Side-chain replacements in an antibody Fv against DNA polymerase III subunit chi

The target, subunit chi of Cysteiniphilum DNA polymerase III: MNIDFFILPTQDDEQFYQFVSTQVKSYYEAGKTVVIYAEDLSCKELDARLWFNGKDDFLPHAYMAEVSPDYAKLPVVLVSEAASLKGINKDILIDLTLSDMPASNELKHLVKIVDQEPLRLQASRRYYKALQQQGFTINVHKI

The starting Fv: VH: QVQLVQSGAEVKKPGASVKVSCKAFGYTDIYYFMHWVRQAPGQGLEWVGWINIKNGNTNYAQKFQGRVTMTRDTSISTAYMELSRLRSDDTAVYYCARDDMPVGILDIWGQGTMVTVSS VL: DIQMTQSPSSVSASVGDRVTIACRASESVRSRLNWYQQRPGKAPQLLIYAASFLQSGVPSRFSGSGSGTDFTLTINSLQPEDFATYYCQQGKSDPTTFGGGTKLEIK

Predicted structure:
């Protein structure tokens, strides 16, 4: 399992979501499929941003809470319930929640995006140390 | 649990150099900064600099530029700080402290190394 | 460089007392302010990070608050092991800087 942590120097939501959107677009352009796991409001924010990404904004995606299950075939999906992850097989999971996602070898690639907002920092620091204690290798990218 | 163990106390004459080591036990992770912080007798904490363990890049406080060199050997999980052209006001306890990810938080400290500079 | 000013420089208190220690930054550090405890003859230990979050293993009688330039560390119901020197540190920018320390002494 590949684990990537991206460490942002900023703490505002605008720059956080902009980085997430850029990273998702980069994975899509590399031929990867992505699931974004986040709270409902974050999914709605990201869904809107992925629609309004300029002239080259054709990125097939769906927020699964708002569409039929058939949309799970799209290369990028957003989910707000952990149970929804069971039916979704994507190359990359971007976990934006404040919860500790259970690590397993069934996950191909876990991505965590960390900034300096106090709650996101606390949750991500706790999760980082938990993964280290389990013996996972974490690739860290300081932005 | 990660633990930092530093080399023993040193007594030096003015003009000499000292090299302090800091060995990490627990994890083989390289995604952290090792900071060095000194404390003169009866005084507060003074930042010396950091080394990025992954790539070896350094950042030193201006007053130590040209006199301090920080290095690391990832094969033995050890960081080093060398201070040259010692003078009596370099007498201090030198701490290593680990900053994971890094995010500017010094959450694991070595026991300190006393460096005494006297003629 | 961001200067960190602690007050008071020392305080005398009794076991069971409530103590508040202040830290002021010369410019905004947002929430990137950490607190350390140093017992006599020991290395500093992290108590609080990001202004208000307790490090793992730190007793709940410790709390931190503030943002921007003004921060406080509060110790409720002092215990004998709390008599130490306390330092704030800004983690926002290099060079990272420490306050001058506050020595908490038994009355």
């Amino acid at each position: 399992m590949n684990i990537d942590f991206f460490i942002l120097p900023t703490q505002d939501d605008e720059q956080f979501y902009q980085f997430v959107s850029t990273q998702v677009k980069s994975y899509y352009e590399a031929g990867k499929t992505v699931v974004i796991y986040a709270e409902d409001l974050s999914c709605k924010e990201l869904d809107a941003r992925l629609w309004f990404n300029g002239k080259d904004d054709f990125l097939p995606h769906a927020y699964m809470a708002e569409v039929s299950p058939d949309y799970a075939k799209l290369p990028v999906v957003l989910v707000s319930e952990a149970a929804s992850l069971k039916g979704i097989n994507k190359d990359i999971l971007i976990d934006l929640t404040l919860s500790d996602m259970p690590a397993s070898n069934e996950l191909k690639h876990l991505v965590k995006i960390v900034d300096q907002e106090p709650l996101r920092l606390q949750a991500s620091r706790r999760y980082y140390k938990a993964l280290q204690q389990q013996g996972f290798t974490i690739n860290v990218h300081k932005i | 649990q990660v633990q930092l163990v530093q080399s023993g106390a040193e007594v030096k004459k003015p003009g000499a150099s000292v090299k302090v080591s800091c060995k990490a036990f627990g994890y083989t992770d390289i995604y952290y900064f090792m900071h060095w912080v000194r404390q003169a007798p009866g005084q507060g904490l003074e930042w010396v600099g950091w080394i990025n363990i992954k790539n070896g890049n350094t950042n030193y406080a201006q007053k130590f530029q040209g006199r301090v060199t920080m290095t690391r050997d990832t094969s033995i999980s050890t960081a080093y700080m060398e201070l040259s052209r010692l003078r009596s006001d370099d007498t201090a306890v030198y701490y290593c402290a680990r900053d994971d990810m890094p995010v500017g938080i010094l959450d694991i400290w070595g026991q300190g190394t006393m460096v005494t500079v006297s003629s | 460089d961001i200067q960190m000013t602690q007050s008071p420089s020392s305080v005398s208190a009794s076991v069971g007392d409530r103590v508040t220690i202040a830290c002021r930054a010369s410019e905004s550090v947002r929430s990137r302010l950490n607190w350390y405890q140093q017992r006599p003859g020991k290395a500093p230990q992290l108590l609080i990070y990001a202004a208000s979050f307790l490090q793992s293993g730190v007793p709940s009688r410790f709390s931190g608050s503030g943002s921007g330039t003004d921060f406080t560390l509060t110790i409720n119901s002092l215990q004998p092991e709390d008599f130490a020197t306390y330092y704030c540190q800004q983690g926002k920018s290099d060079p990272t800087t420490f306050g001058g320390g506050t020595k908490l002494e038994i009355k």

The site centres on a helical stretch of the target from Pro118 to Gln132, where hydrophobic side chains lie beside the positively charged Arg125 and Lys129. Strand residues such as Val140 and Lys142 and loop residues such as Gln11, Gln116 and Ile138 complete the surface.

Antibody residues are marked VH or VL, and all others belong to the target. Numbering runs sequentially along each chain. Every structure and binding outcome here is computed, and none is measured. Each round makes one replacement in the baseline, the best design so far.

1. VH Ile105, in CDR-H3, rests against the target's Arg125. What happens with VH I105M? The predicted effect is strongly negative, and the baseline stays. No reliable pose emerges, so there are no new contacts to read. Perhaps branched isoleucine supports the loop's shape in a way that flexible methionine cannot.

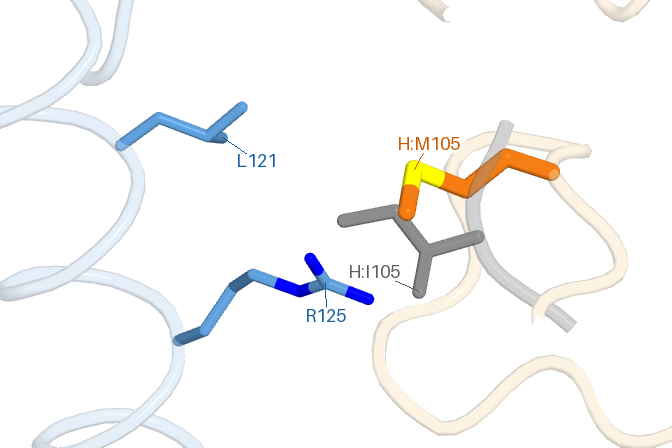
VH I105M, with the old side chain in gray, the new one in orange, and target Leu121 and Arg125 in blue. Each close-up shows one of several predicted models, with close polar atoms joined by dashes; the text follows the consensus of the predictions, so the two can differ.

2. Nearby, VH Val103 lies against Leu121. How does the similarly shaped threonine of VH V103T fare? It is predicted to weaken binding greatly and is dropped. The Fv cannot be placed with confidence. Threonine exchanges a methyl group for a hydroxyl, which may be costly to bury beside a leucine that offers no hydrogen bond.

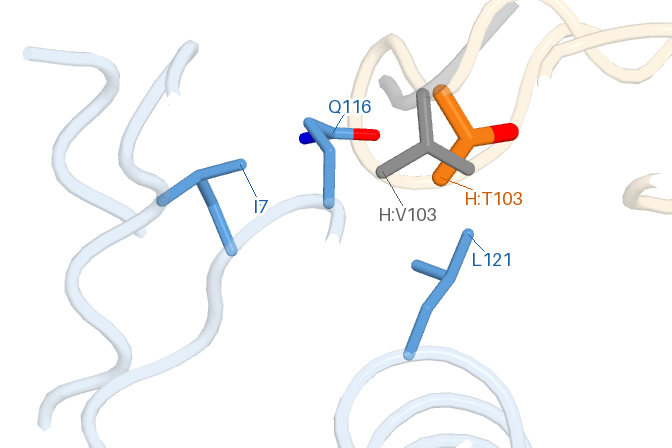
VH V103T, laid onto the earlier design's pose, with target Ile7, Gln116 and Leu121.

3. In CDR-L1, VL Arg32 leans on Gln116. What follows from VL R32N? Binding is predicted to weaken sharply, so arginine remains. The resulting pose is too uncertain to interpret, but asparagine may simply be too short to reach this target loop.

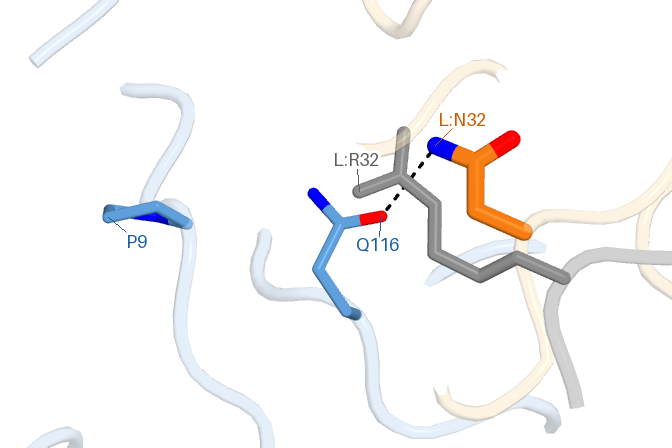
VL R32N beside target Pro9 and Gln116.

4. VH Phe33, in CDR-H1, only grazes Lys142. Does the hydroxyl added by VH F33Y matter? The predicted effect is positive, and the replacement enters the baseline. Tyrosine makes the same marginal contact with Lys142, so the contacts do not explain the gain.

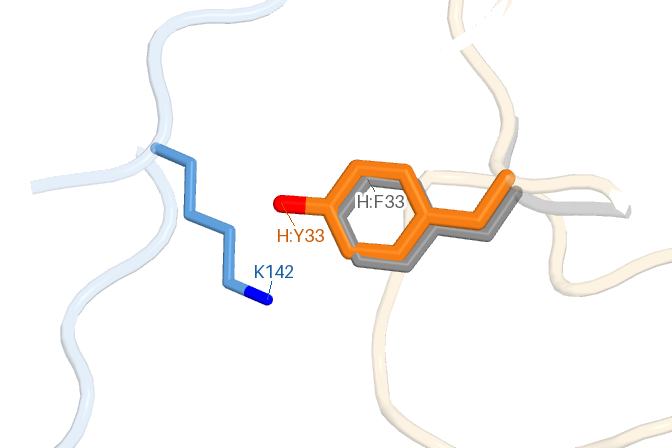
VH F33Y beside target Lys142.

5. VH Tyr31, also in CDR-H1, lies across Ile138, Asn139 and Val140 and hydrogen-bonds to Asn139. What does VH Y31N do? It is predicted to strengthen binding and is carried forward. Asparagine keeps the Val140 contact and hydrogen-bonds to the backbone of Ile138, while VH Lys54 gains a bond to the backbone of Val140. A compact amide probably lets the antibody approach the target's main chain more closely.

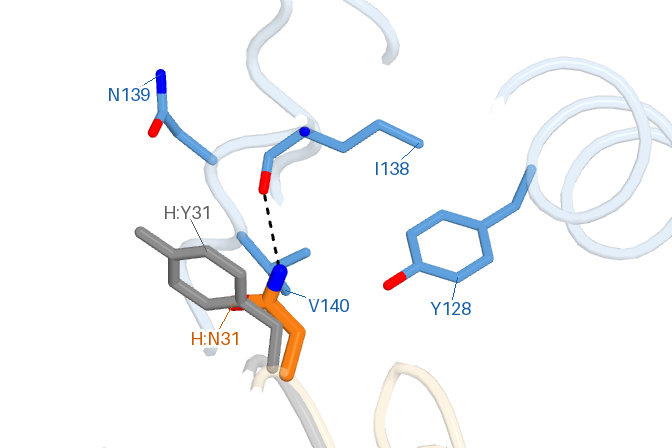
VH Y31N with target Tyr128, Ile138, Asn139 and Val140.

6. VL Ser52, in CDR-L2, has no consistent contact with the target. What comes of the larger side chain in VL S52Y? Predicted binding is about the same, and the baseline keeps serine. The new ring does reach Pro118, but an added contact at the rim apparently need not bring a net benefit.

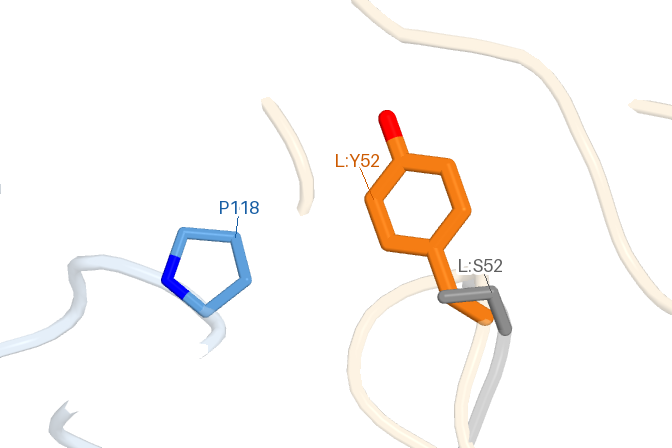
VL S52Y beside target Pro118.

7. VH Asn31 bonds to the Ile138 backbone and touches Val140. How does VH N31K compare? This replacement has a strongly negative predicted effect and is set aside. It yields no trustworthy pose. Lysine is longer and positively charged, so it plausibly misses the backbone bond while bringing charge to an already basic site.

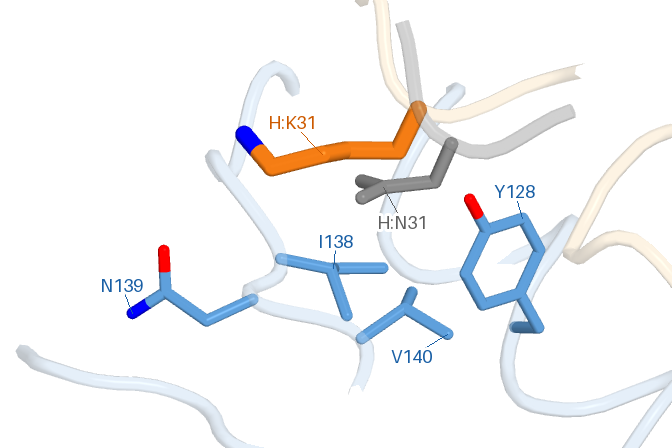
VH N31K with target Tyr128, Ile138, Asn139 and Val140.

8. In CDR-H3, VH Pro102 sits against Lys142. Where does VH P102Y lead? The predicted effect is roughly neutral, so proline stays. Tyrosine touches both Val140 and Lys142, and VH Tyr33 gains a hydrogen bond to Lys142, but VH Met101 loses its contact with Val114. The gains and the loss may cancel.

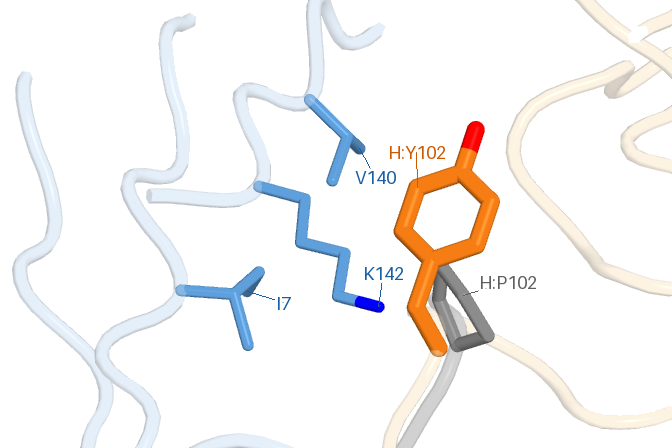
VH P102Y with target Ile7, Val140 and Lys142.

9. The framework residue VL Tyr49 presses against Gln122 and Arg125. What if VL Y49F removes its hydroxyl? Predicted binding hardly changes, and the baseline keeps tyrosine. Phenylalanine meets the same two residues, which suggests that the ring does the work here.

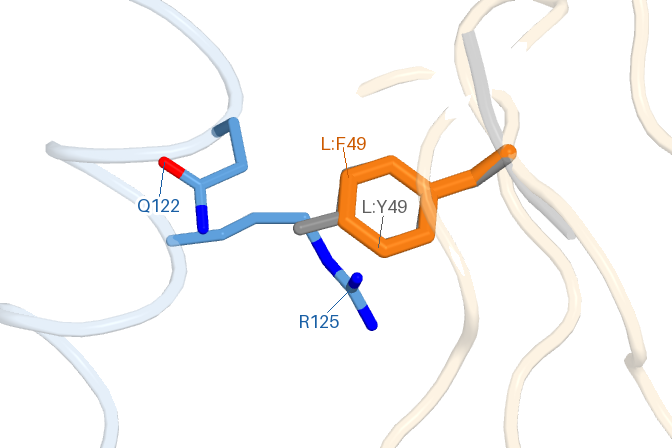
VL Y49F beside target Gln122 and Arg125.

10. VL Arg30, in CDR-L1, lies along Gln11. What is the result of VL R30G, which removes the side chain? Binding is predicted to strengthen, and glycine joins the baseline. It scarcely brushes Gln11, but VL Ser31 now meets Pro118 and VH Asp29 settles against Gln132. Shedding bulk and charge, or freeing the backbone, may let the Fv seat itself better.

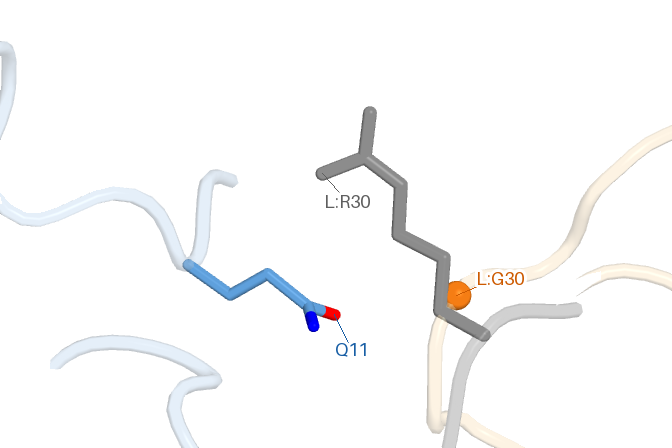
VL R30G beside target Gln11.

11. In this baseline, VH Asn31 hydrogen-bonds to Tyr128 as well as the Ile138 backbone, and still touches Val140. What should we expect of VH N31R? The predicted effect is large and negative, so asparagine is retained. No dependable bound arrangement appears. Since bulky tyrosine allows a pose here while lysine and arginine do not, positive charge on a long side chain is a likelier cause than size alone.

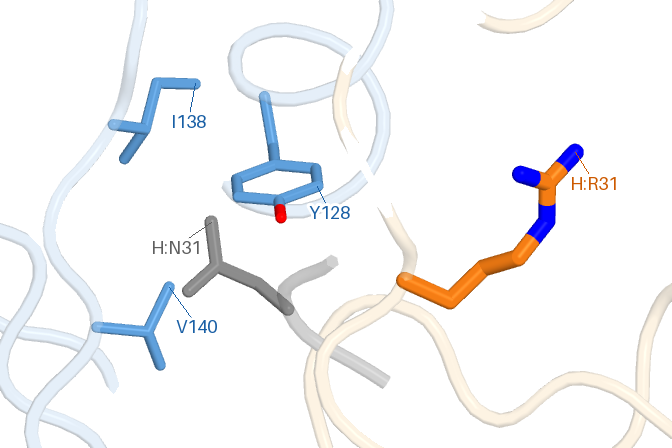
VH N31R with target Tyr128, Ile138 and Val140.

12. VL Phe53, in CDR-L2, covers Pro118, Leu119 and Gln122. How does the helix receive VL F53I? The replacement is predicted to strengthen binding and is adopted. Isoleucine keeps Pro118 and Gln122 but gives up Leu119. Around it, VL Tyr49 reaches Leu121, VL Ala50 reaches Pro118 and VL Ser31 gains a hydrogen bond to Gln11, although VH Ile105 leaves Arg125. The smaller hydrophobic side chain seems to let VL draw closer to the target.

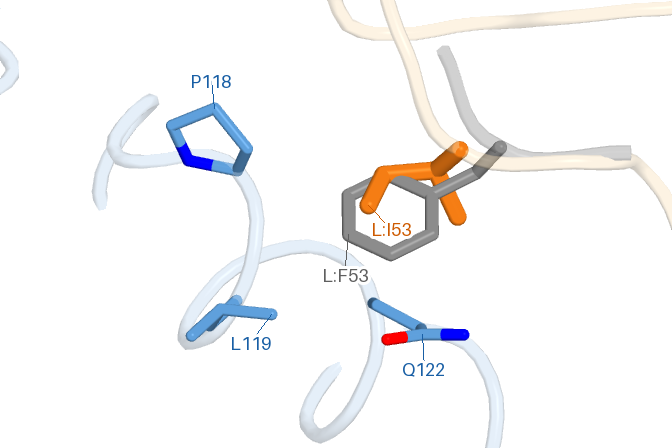
VL F53I with target Pro118, Leu119 and Gln122.

13. VL Ser31 hydrogen-bonds to Gln11 through both its backbone and its side chain, and touches Pro118. What does VL S31G bring? Its predicted effect is negative, and serine stays. Glycine preserves only the backbone bond, so the lost hydroxyl bond and Pro118 contact probably account for the decline.

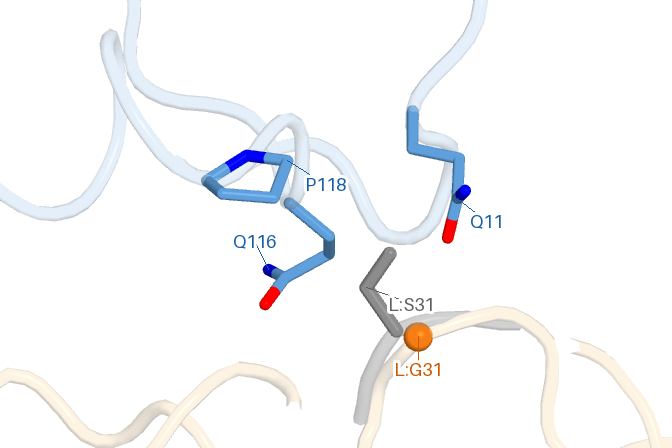
VL S31G with target Gln11, Gln116 and Pro118.

14. VL Ile53 rests on Pro118 and Gln122. What about the acidic side chain of VL I53E? It is predicted to weaken binding and is not kept. Glutamate touches only Pro118, and VL Tyr49 loses Leu121. Despite the basic residues farther along the helix, this end appears to prefer a nonpolar partner.

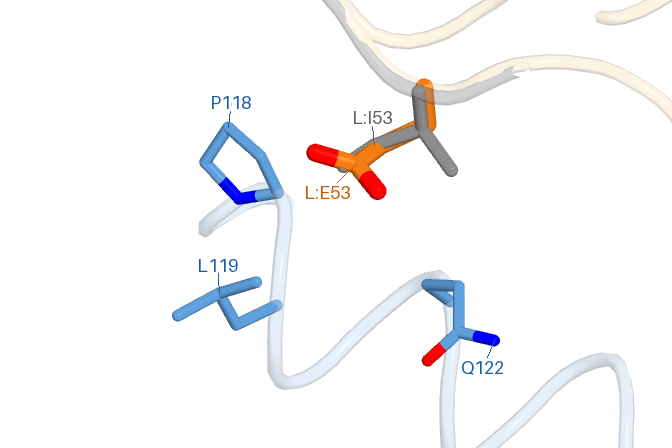
VL I53E with target Pro118, Leu119 and Gln122.

The best design overall carries VH F33Y, VH Y31N, VL R30G and VL F53I. It is predicted to bind far better than the start, and its interface is modelled with confidence.

Its sequence: VH: QVQLVQSGAEVKKPGASVKVSCKAFGYTDINYYMHWVRQAPGQGLEWVGWINIKNGNTNYAQKFQGRVTMTRDTSISTAYMELSRLRSDDTAVYYCARDDMPVGILDIWGQGTMVTVSS VL: DIQMTQSPSSVSASVGDRVTIACRASESVGSRLNWYQQRPGKAPQLLIYAASILQSGVPSRFSGSGSGTDFTLTINSLQPEDFATYYCQQGKSDPTTFGGGTKLEIK

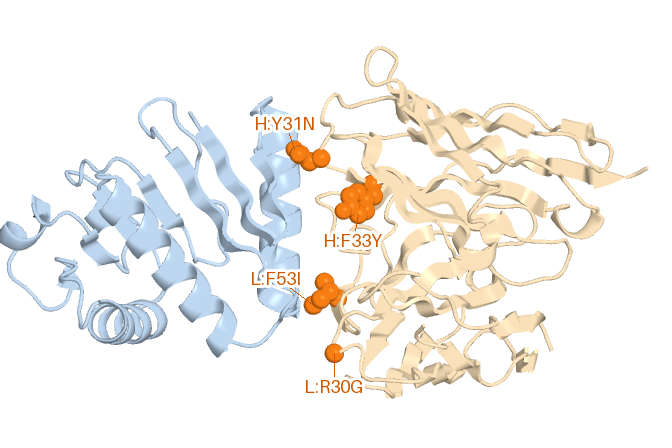
The whole final complex, with the target in pale blue, the Fv in pale orange, and the side chains that differ from the start as orange spheres.

What, then, does this target want from a binder? Along the helix, the predictions favor compact hydrophobic side chains: VH Val103 on Leu121, and VL Ile53 on Pro118 and Gln122. Beside them, either tyrosine or phenylalanine serves at VL 49. The final model also has VH Asp107 forming salt bridges with Arg125 and Lys129, VH Asp29 bonding to Tyr128 and Gln132, and VH Met101 nestled among Phe5, Val114, Arg125 and Tyr128, though no round tests these three positions.

At the flanking loops, the predictions favor small hydrogen-bonding residues, with VH Asn31 facing the Ile138 backbone and VL Ser31 facing Gln11, along with the long reach of VL Arg32 and glycine at VL 30. They also prefer tyrosine at VH 33 and isoleucine at VH 105, for reasons the final contacts leave open. They argue against lysine or arginine at VH 31, threonine at VH 103, methionine at VH 105, glutamate at VL 53, and shortening the side chains at VL 31 and VL 32.